# Designing a minibinder for a Lentisphaera RelE/ParE family toxin

The target is a type II toxin-antitoxin system RelE/ParE family toxin from Lentisphaera.

Target sequence: MSNSYKLSNKATQDLIDIMNYTLEEWGSTQVEVYTEQLEHRLQSTSTFPDIGRKHPMLPSHIYYIAEGKHYIFYKKTKTGIEVLRLLHHSVDFIARLSDKL

Starting binder sequence: MSREEREEIVYRNLGRIMLRAFLPDVPPRDMTPSDLERVAEGMREYGPEIRRILREAFRVLAKEAGISEEEAERYFKEQ

Folding the sequences together gives this model.
Amino acid sequence: MSNSYKLSNKATQDLIDIMNYTLEEWGSTQVEVYTEQLEHRLQSTSTFPDIGRKHPMLPSHIYYIAEGKHYIFYKKTKTGIEVLRLLHHSVDFIARLSDKL
Amino acid sequence: MSREEREEIVYRNLGRIMLRAFLPDVPPRDMTPSDLERVAEGMREYGPEIRRILREAFRVLAKEAGISEEEAERYFKEQ
Repeated sequence: MSNSYKLSNKATQDLIDIMNYTLEEWGSTQVEVYTEQLEHRLQSTSTFPDIGRKHPMLPSHIYYIAEGKHYIFYKKTKTGIEVLRLLHHSVDFIARLSDKL
Repeated sequence: MSREEREEIVYRNLGRIMLRAFLPDVPPRDMTPSDLERVAEGMREYGPEIRRILREAFRVLAKEAGISEEEAERYFKEQ
């Protein structure tokens, strides 16, 4: 059984924004460092999808795990995970990810 | 730094993360044509704009695998 991850369109845009910010603030070397760290985290999470946490205010299929200053929000798939969002840990992710009031 | 230079840096790194999902657990120089076809097949799950981003990362991967630039381009022709 192969383990894999895929980024949603919103997660892809989140990552572009993170990389642009990182590039502007610290340069290309730090983008490469962040990329390597994130790559390792996504690969390990796709291998062990149950390692993430759940939040009572988020839908039950959403898991999250920390990487650096960001949370990776994902759901499990047949072959691993789909990354839904990458949000800075200072963001009110309940408000950002929930349509319920 | 120009917009084009920033985009190249960001998209190269983005492509690396996204292509890793389809890579076998071997060094690029040990990858087979079947492995490269699997990577290319995974890229087709994305829309045209994301596939353009992944194409650059794939070219780097193919070069590391010892595949000629001409052979690497075949994976994107008439798909």

All structures here are modelled, so every effect on binding is a prediction rather than a measurement.

## The middle of the binder's first helix

The first round puts leucine in place of Asn13 and tyrosine in place of Leu14 in the binder. Asn13 lies against the target's Met19 and Val31 and hydrogen-bonds to Thr35, while Leu14 meets its Thr12, Leu15 and Ile16. The variant ranks about level, so the starting design remains the parent sequence. Leu13 loses the hydrogen bond but reaches the target's Glu32, and Tyr14 adds Met19. Extra packing may offset the lost bond.

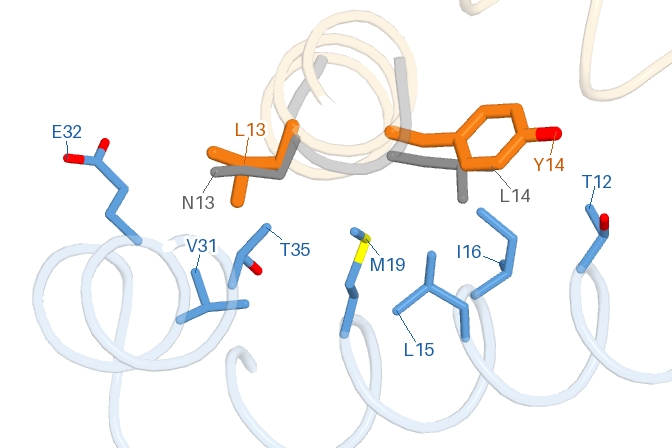
Leucine in place of Asn13 and tyrosine in place of Leu14, near the target's Leu15, Ile16, Met19 and Thr35, with old side chains gray, new ones orange and target residues blue. Only one of the repeated predictions is pictured each time, with dashes for its possible hydrogen bonds; the text goes by what most predictions agree on, which may be fewer bonds.

Next comes threonine in place of Asn13, with alanine in place of Tyr46, a loop residue resting on the target's Lys6. The modelled interface deteriorates, and the pair is dropped. Thr13 loses the target's Val31 and the bond to Thr35, while Ala46 only grazes Asn9. Both side chains probably cover too little surface.

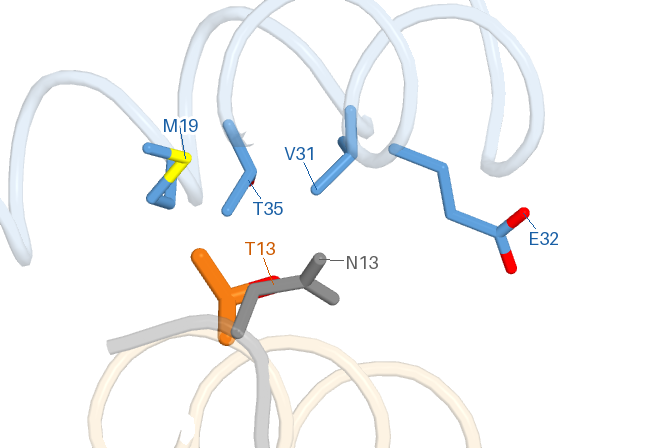
Threonine in place of Asn13, beside the target's Met19, Val31 and Thr35.

Round three tries arginine in place of Leu14, on the patch around the target's Leu15, and glutamate in place of Arg20, which forms a salt bridge with the target's Glu39. This variant ranks far worse and is discarded. It has no reliable pose, but burying a charge in a greasy patch and setting one acid against another are both plausible costs.

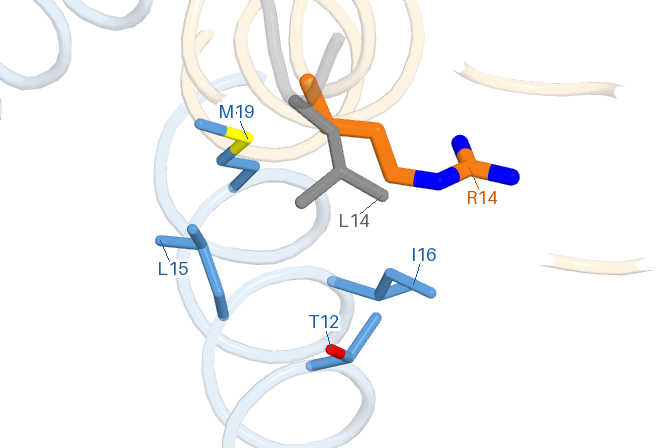
Arginine in place of Leu14, overlaid on the parent's pose near the target's Thr12, Leu15, Ile16 and Met19.

## The target's strand and the region around Glu39

Round four brings glycine in place of Ala21, which touches Tyr5 in the target's strand, and serine in place of Gly47, a loop residue with no stable contact. The design is predicted to bind much more tightly and becomes the parent sequence. Gly21 makes a backbone-to-backbone hydrogen bond with the target's Tyr5, and the binder's Pro24 now meets the target's Asn3, Ser4 and Gln43. Removing a methyl group may let the backbones approach. Ser47 has no lasting contact here, but could share the credit.

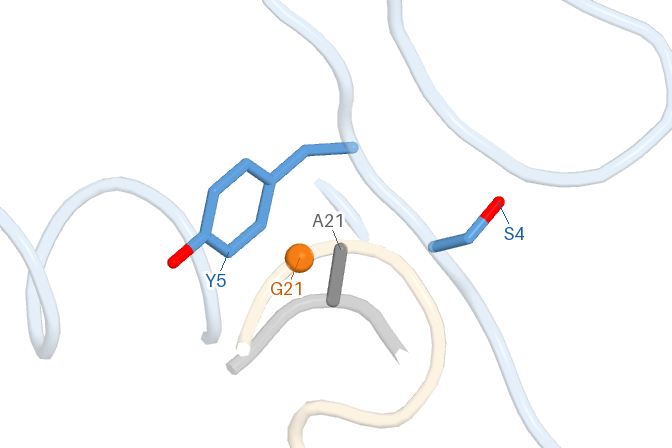
Glycine in place of Ala21, beside the target's Ser4 and Tyr5.

Methionine in place of Arg16 then accompanies serine in place of Asp25. Arg16 pairs with the target's Glu39, and Asp25 hydrogen-bonds to its Gln43. Predicted binding is essentially unchanged, so the parent sequence stays. Met16 finds no firm partner, and Ser25 only brushes the target's Ser2 and Gln43. The old links appear dispensable, perhaps because water competes for them.

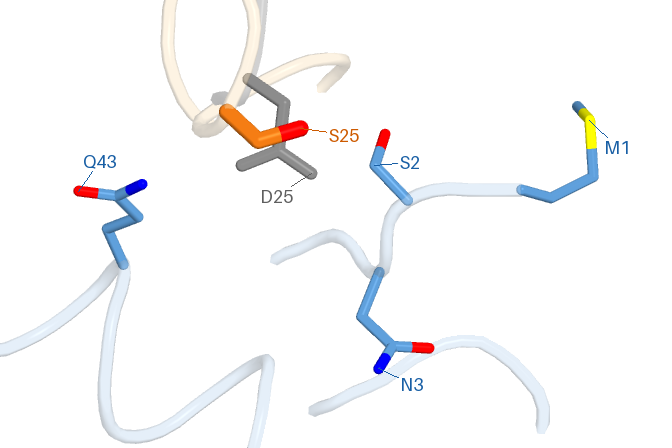
Serine in place of Asp25, near the target's Ser2 and Gln43.

Round six tests glutamine in place of Arg6, which lies on the target's Leu23, and methionine in place of Arg20, the other partner of its Glu39. The variant ranks about the same and is not kept. Both new side chains preserve the packing, although the salt bridges from position 20 and from the binder's Glu45 to the target's Lys6 disappear. A long side chain may suffice at position 20, even without charge.

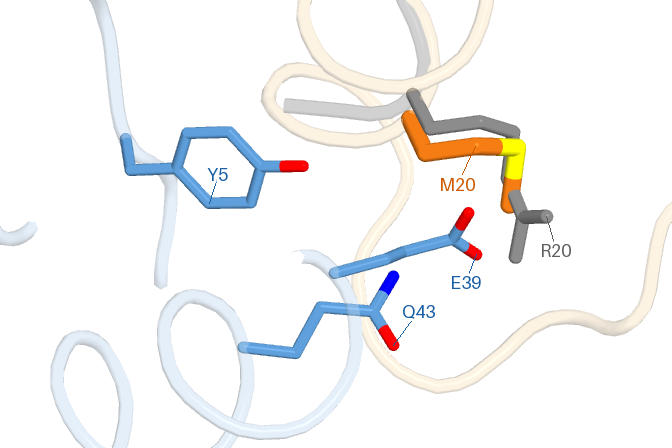
Methionine in place of Arg20, near the target's Tyr5, Glu39 and Gln43.

## The target's helical face and Lys6 to Thr12

Lysine in place of Val10, which sits against the target's Met19 and Asn20, is paired with tyrosine in place of Leu14, over its Leu15. The modelled interface deteriorates sharply, and both swaps are left behind. Lys10 moves to the target's Leu23, Tyr14 leaves Leu15 and hydrogen-bonds to Asn20, and the binder's Ile17 loses its backbone bond to the target's Tyr5. Since Tyr14 is tolerated in round one, suspicion falls on the long, charged lysine, though the background also differs.

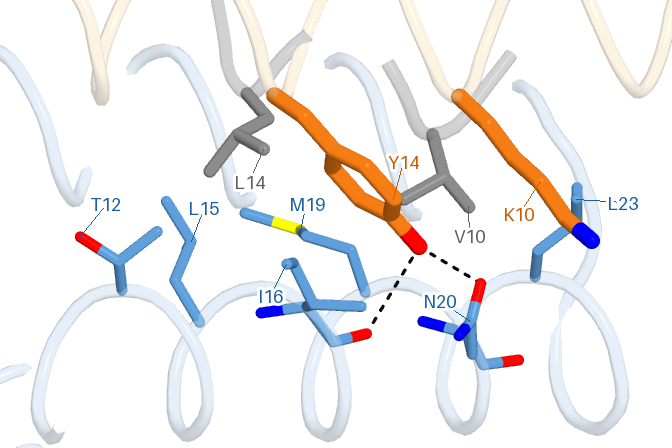
Lysine in place of Val10 and tyrosine in place of Leu14, among the target's Leu15, Ile16, Met19, Asn20 and Leu23.

Round eight puts tyrosine in place of Glu45 and threonine in place of Tyr46. Glu45 forms a salt bridge with the target's Lys6, while Tyr46 lies along that lysine and hydrogen-bonds to the backbone of Leu7. The pair is predicted to diminish binding greatly and is rejected. Neither newcomer holds on to the target. Because the salt bridge vanishes harmlessly in round six, losing Tyr46 is the likelier cost.

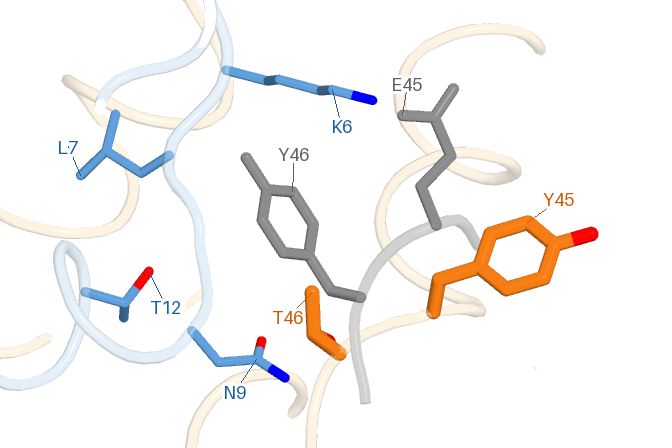
Tyrosine in place of Glu45 and threonine in place of Tyr46, near the target's Lys6, Leu7 and Asn9.

The following round has histidine in place of Met18, which rests on the target's Thr12, and methionine in place of Ile50, a third-helix residue that skims the same threonine. The modelled interface improves, giving a new parent sequence. His18 packs against the target's Leu7 and Thr12 and hydrogen-bonds to the latter, while Met50 has no persistent contact in this model. A ring with polar nitrogens plausibly suits this mixed surface, though the swaps are not tested separately.

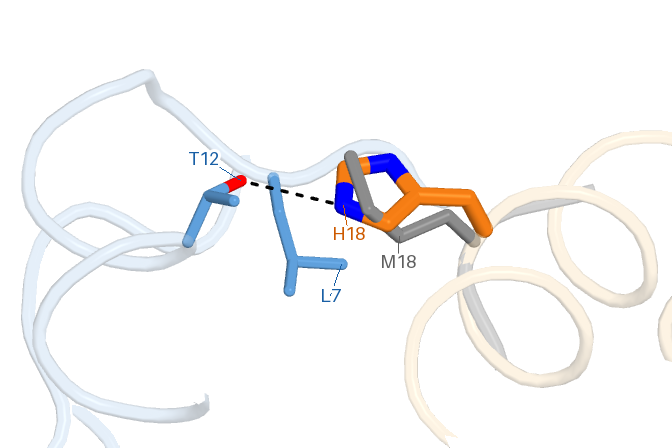
Histidine in place of Met18, with the target's Leu7 and Thr12.

Round ten combines asparagine in place of Val10, next to the target's Met19 and Asn20, with valine in place of Gly21, whose backbone bonds to the target's Tyr5. Predicted binding is far weaker, and the parent sequence stands. No dependable pose emerges. Asparagine may be too polar beside Met19, and a branched valine may keep the backbones apart.

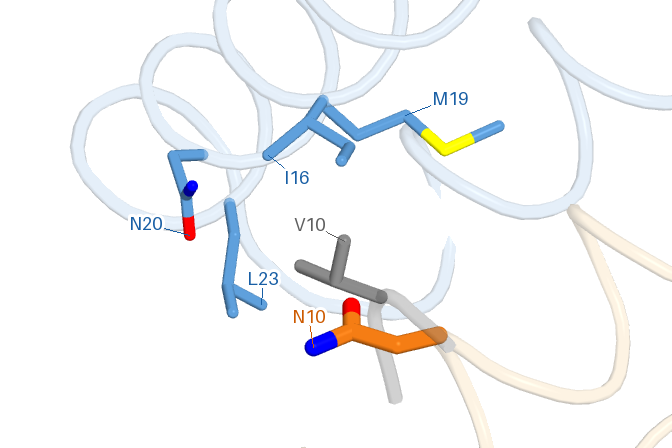
Asparagine in place of Val10, overlaid on the parent's pose near the target's Ile16, Met19, Asn20 and Leu23.

## The binder's second helix and the target's N-terminus

In the second helix, phenylalanine in place of Arg38 joins leucine in place of Met43. Arg38 only just reaches the target's Ser2, and Met43 has no regular target partner. The variant ranks better and takes over as the parent sequence. Neither new residue stays in contact with the target, although the binder's Arg20 gains packing against the target's Tyr5, Glu39 and Gln43. The contacts leave the gain largely unexplained; an effect on the binder's own fold is possible.

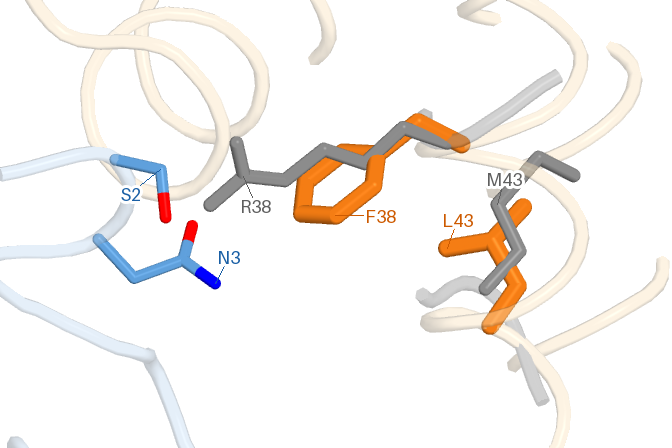
Phenylalanine in place of Arg38 and leucine in place of Met43, with the old binder overlaid on the new pose near the target's Ser2 and Asn3.

Round twelve introduces tyrosine in place of Gly21, now only lightly touching the target's Ser4 and Tyr5, and tyrosine in place of Glu45, the partner of its Lys6. The design is predicted to bind more weakly and is set aside. Tyr21 leans on Lys6, Tyr45 makes no sustained contact, and the binder's Tyr46 loses its bond to the target's Leu7. Bulk at position 21 may crowd the strand.

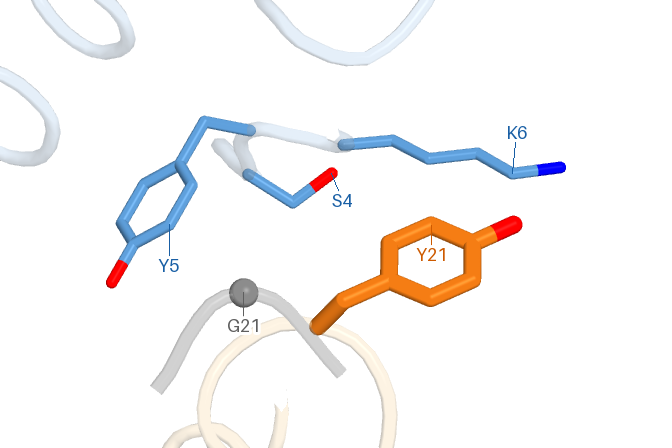
Tyrosine in place of Gly21, beside the target's Ser4, Tyr5 and Lys6.

## Along the first helix, from Ile9 to the Pro24 loop

Serine in place of Val10 comes with asparagine in place of Arg16. Val10 touches the target's Met19, and Arg16 its Thr35 and Glu39. The variant ranks much worse and is abandoned. The pose shifts, and neither new side chain keeps a target contact. Since methionine is tolerated at position 16, losing valine's nonpolar packing seems the likelier cause.

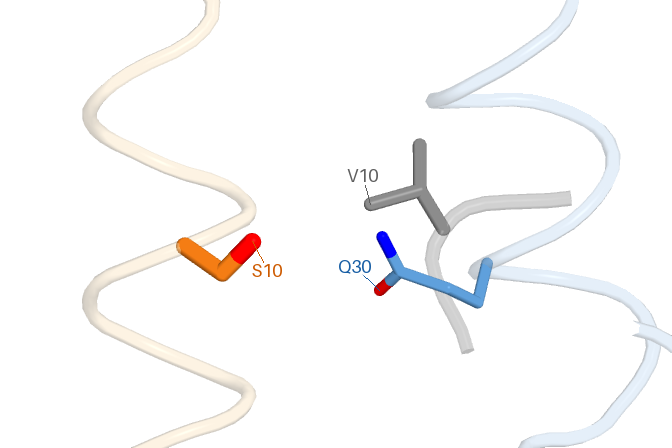
Serine in place of Val10, with the old binder overlaid on the new pose and the target's Gln30 drawn.

Round fourteen uses tyrosine in place of Ile9, which meets the target's Leu23 and Ser28, and leucine in place of Ile17, which nestles among its Leu7, Leu15, Thr35, Leu38 and Glu39. The modelled interface deteriorates, so the parent sequence is retained. Tyr9 adds packing and hydrogen bonds to the target's Glu32 and the backbone of Ser28, but Leu17 loses the target's Leu7. Isoleucine's shape in this pocket may matter more than added bonds at the rim.

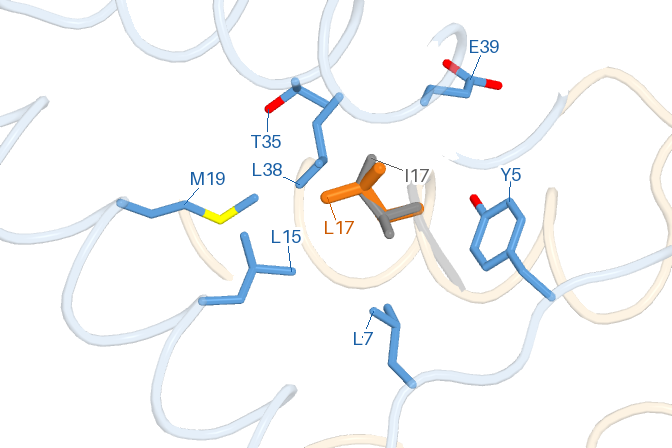
Leucine in place of Ile17, among the target's Tyr5, Leu7, Leu15, Thr35 and Leu38.

Then comes phenylalanine in place of Leu14, against the target's Leu15 and Ile16, with aspartate in place of Pro24, against its Ser2. These swaps are predicted to diminish binding substantially and are not carried forward. Phe14 adds the target's Thr12 and Asp24 hydrogen-bonds to Ser2, but the binder's Ile17 loses the target's Leu7 and Glu39. An aromatic ring is tolerated at position 14 in round one, so a loop loosened by losing proline may contribute.

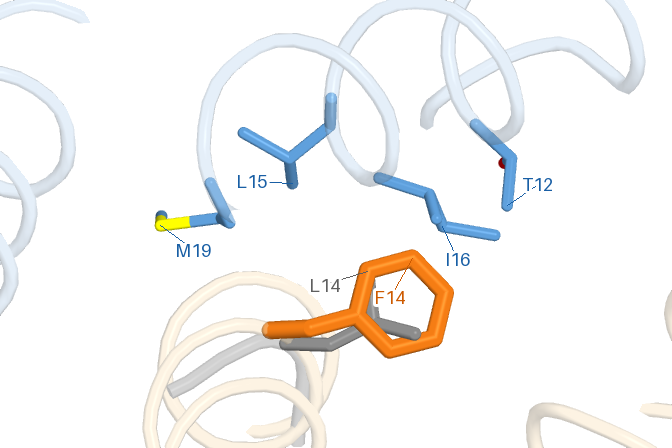
Phenylalanine in place of Leu14, beside the target's Thr12, Leu15 and Ile16.

Round sixteen puts methionine in place of Ile9, on the target's Leu23 and Ser28, and tyrosine in place of Phe38, which has no settled target contact. The ranking holds about steady, and the parent sequence is unchanged. Met9 trades the target's Leu23 for Val31 and Glu32, apparently an even exchange, and Tyr38 remains uninvolved.

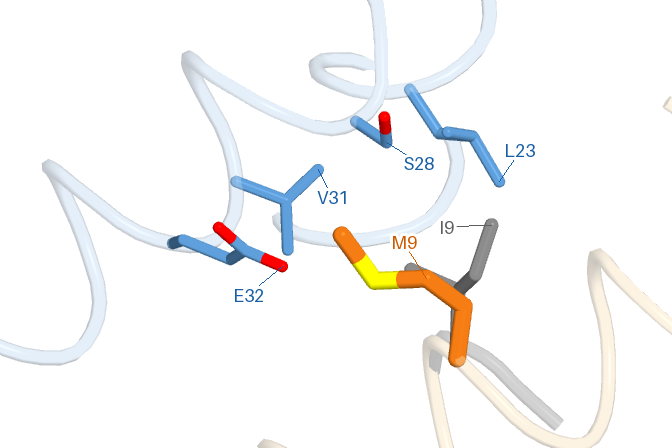
Methionine in place of Ile9, near the target's Leu23, Ser28, Val31 and Glu32.

## The whole interface

The best design comes from round eleven and ranks far better than the start, with a confidently predicted interface. It carries the swaps to Gly21, Ser47, His18, Met50, Phe38 and Leu43.

Final binder sequence: MSREEREEIVYRNLGRIHLRGFLPDVPPRDMTPSDLEFVAEGLREYSPEMRRILREAFRVLAKEAGISEEEAERYFKEQ

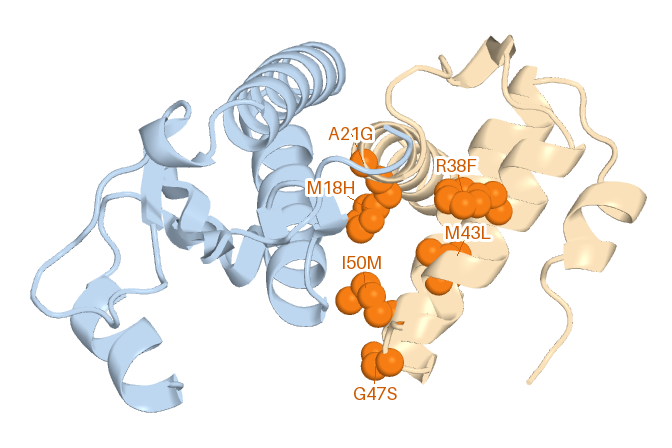
The final complex, with the target pale blue, the binder pale orange and side chains that differ from the start as orange spheres.

Because the swaps come in pairs, preferences at single positions are inferences. The predictions favor a first helix with a nonpolar face: valine at binder position 10 against the target's Met19, leucine at 14 against Leu15 and Ile16, and isoleucine at 17 between Leu7, Leu15 and Leu38. They also favor histidine at 18, bonding to the target's Thr12, and glycine at 21 beside its strand.

Beyond that helix, they favor keeping the binder's Pro24, and its Tyr46 along the target's Lys6 and Leu7. In the final model, the binder's Ser47 hydrogen-bonds to the target's Asn9, and its Met50 covers the target's Thr12, Gln13 and Ile16. Nonpolar residues at binder positions 38 and 43 may help indirectly. Positions 6, 9, 16 and 25 allow some variation, and individual salt bridges appear optional.

The predictions argue against polar or charged side chains at binder position 10, a charge at 14, an acid at 20, bulk at 21 and a small residue at 46.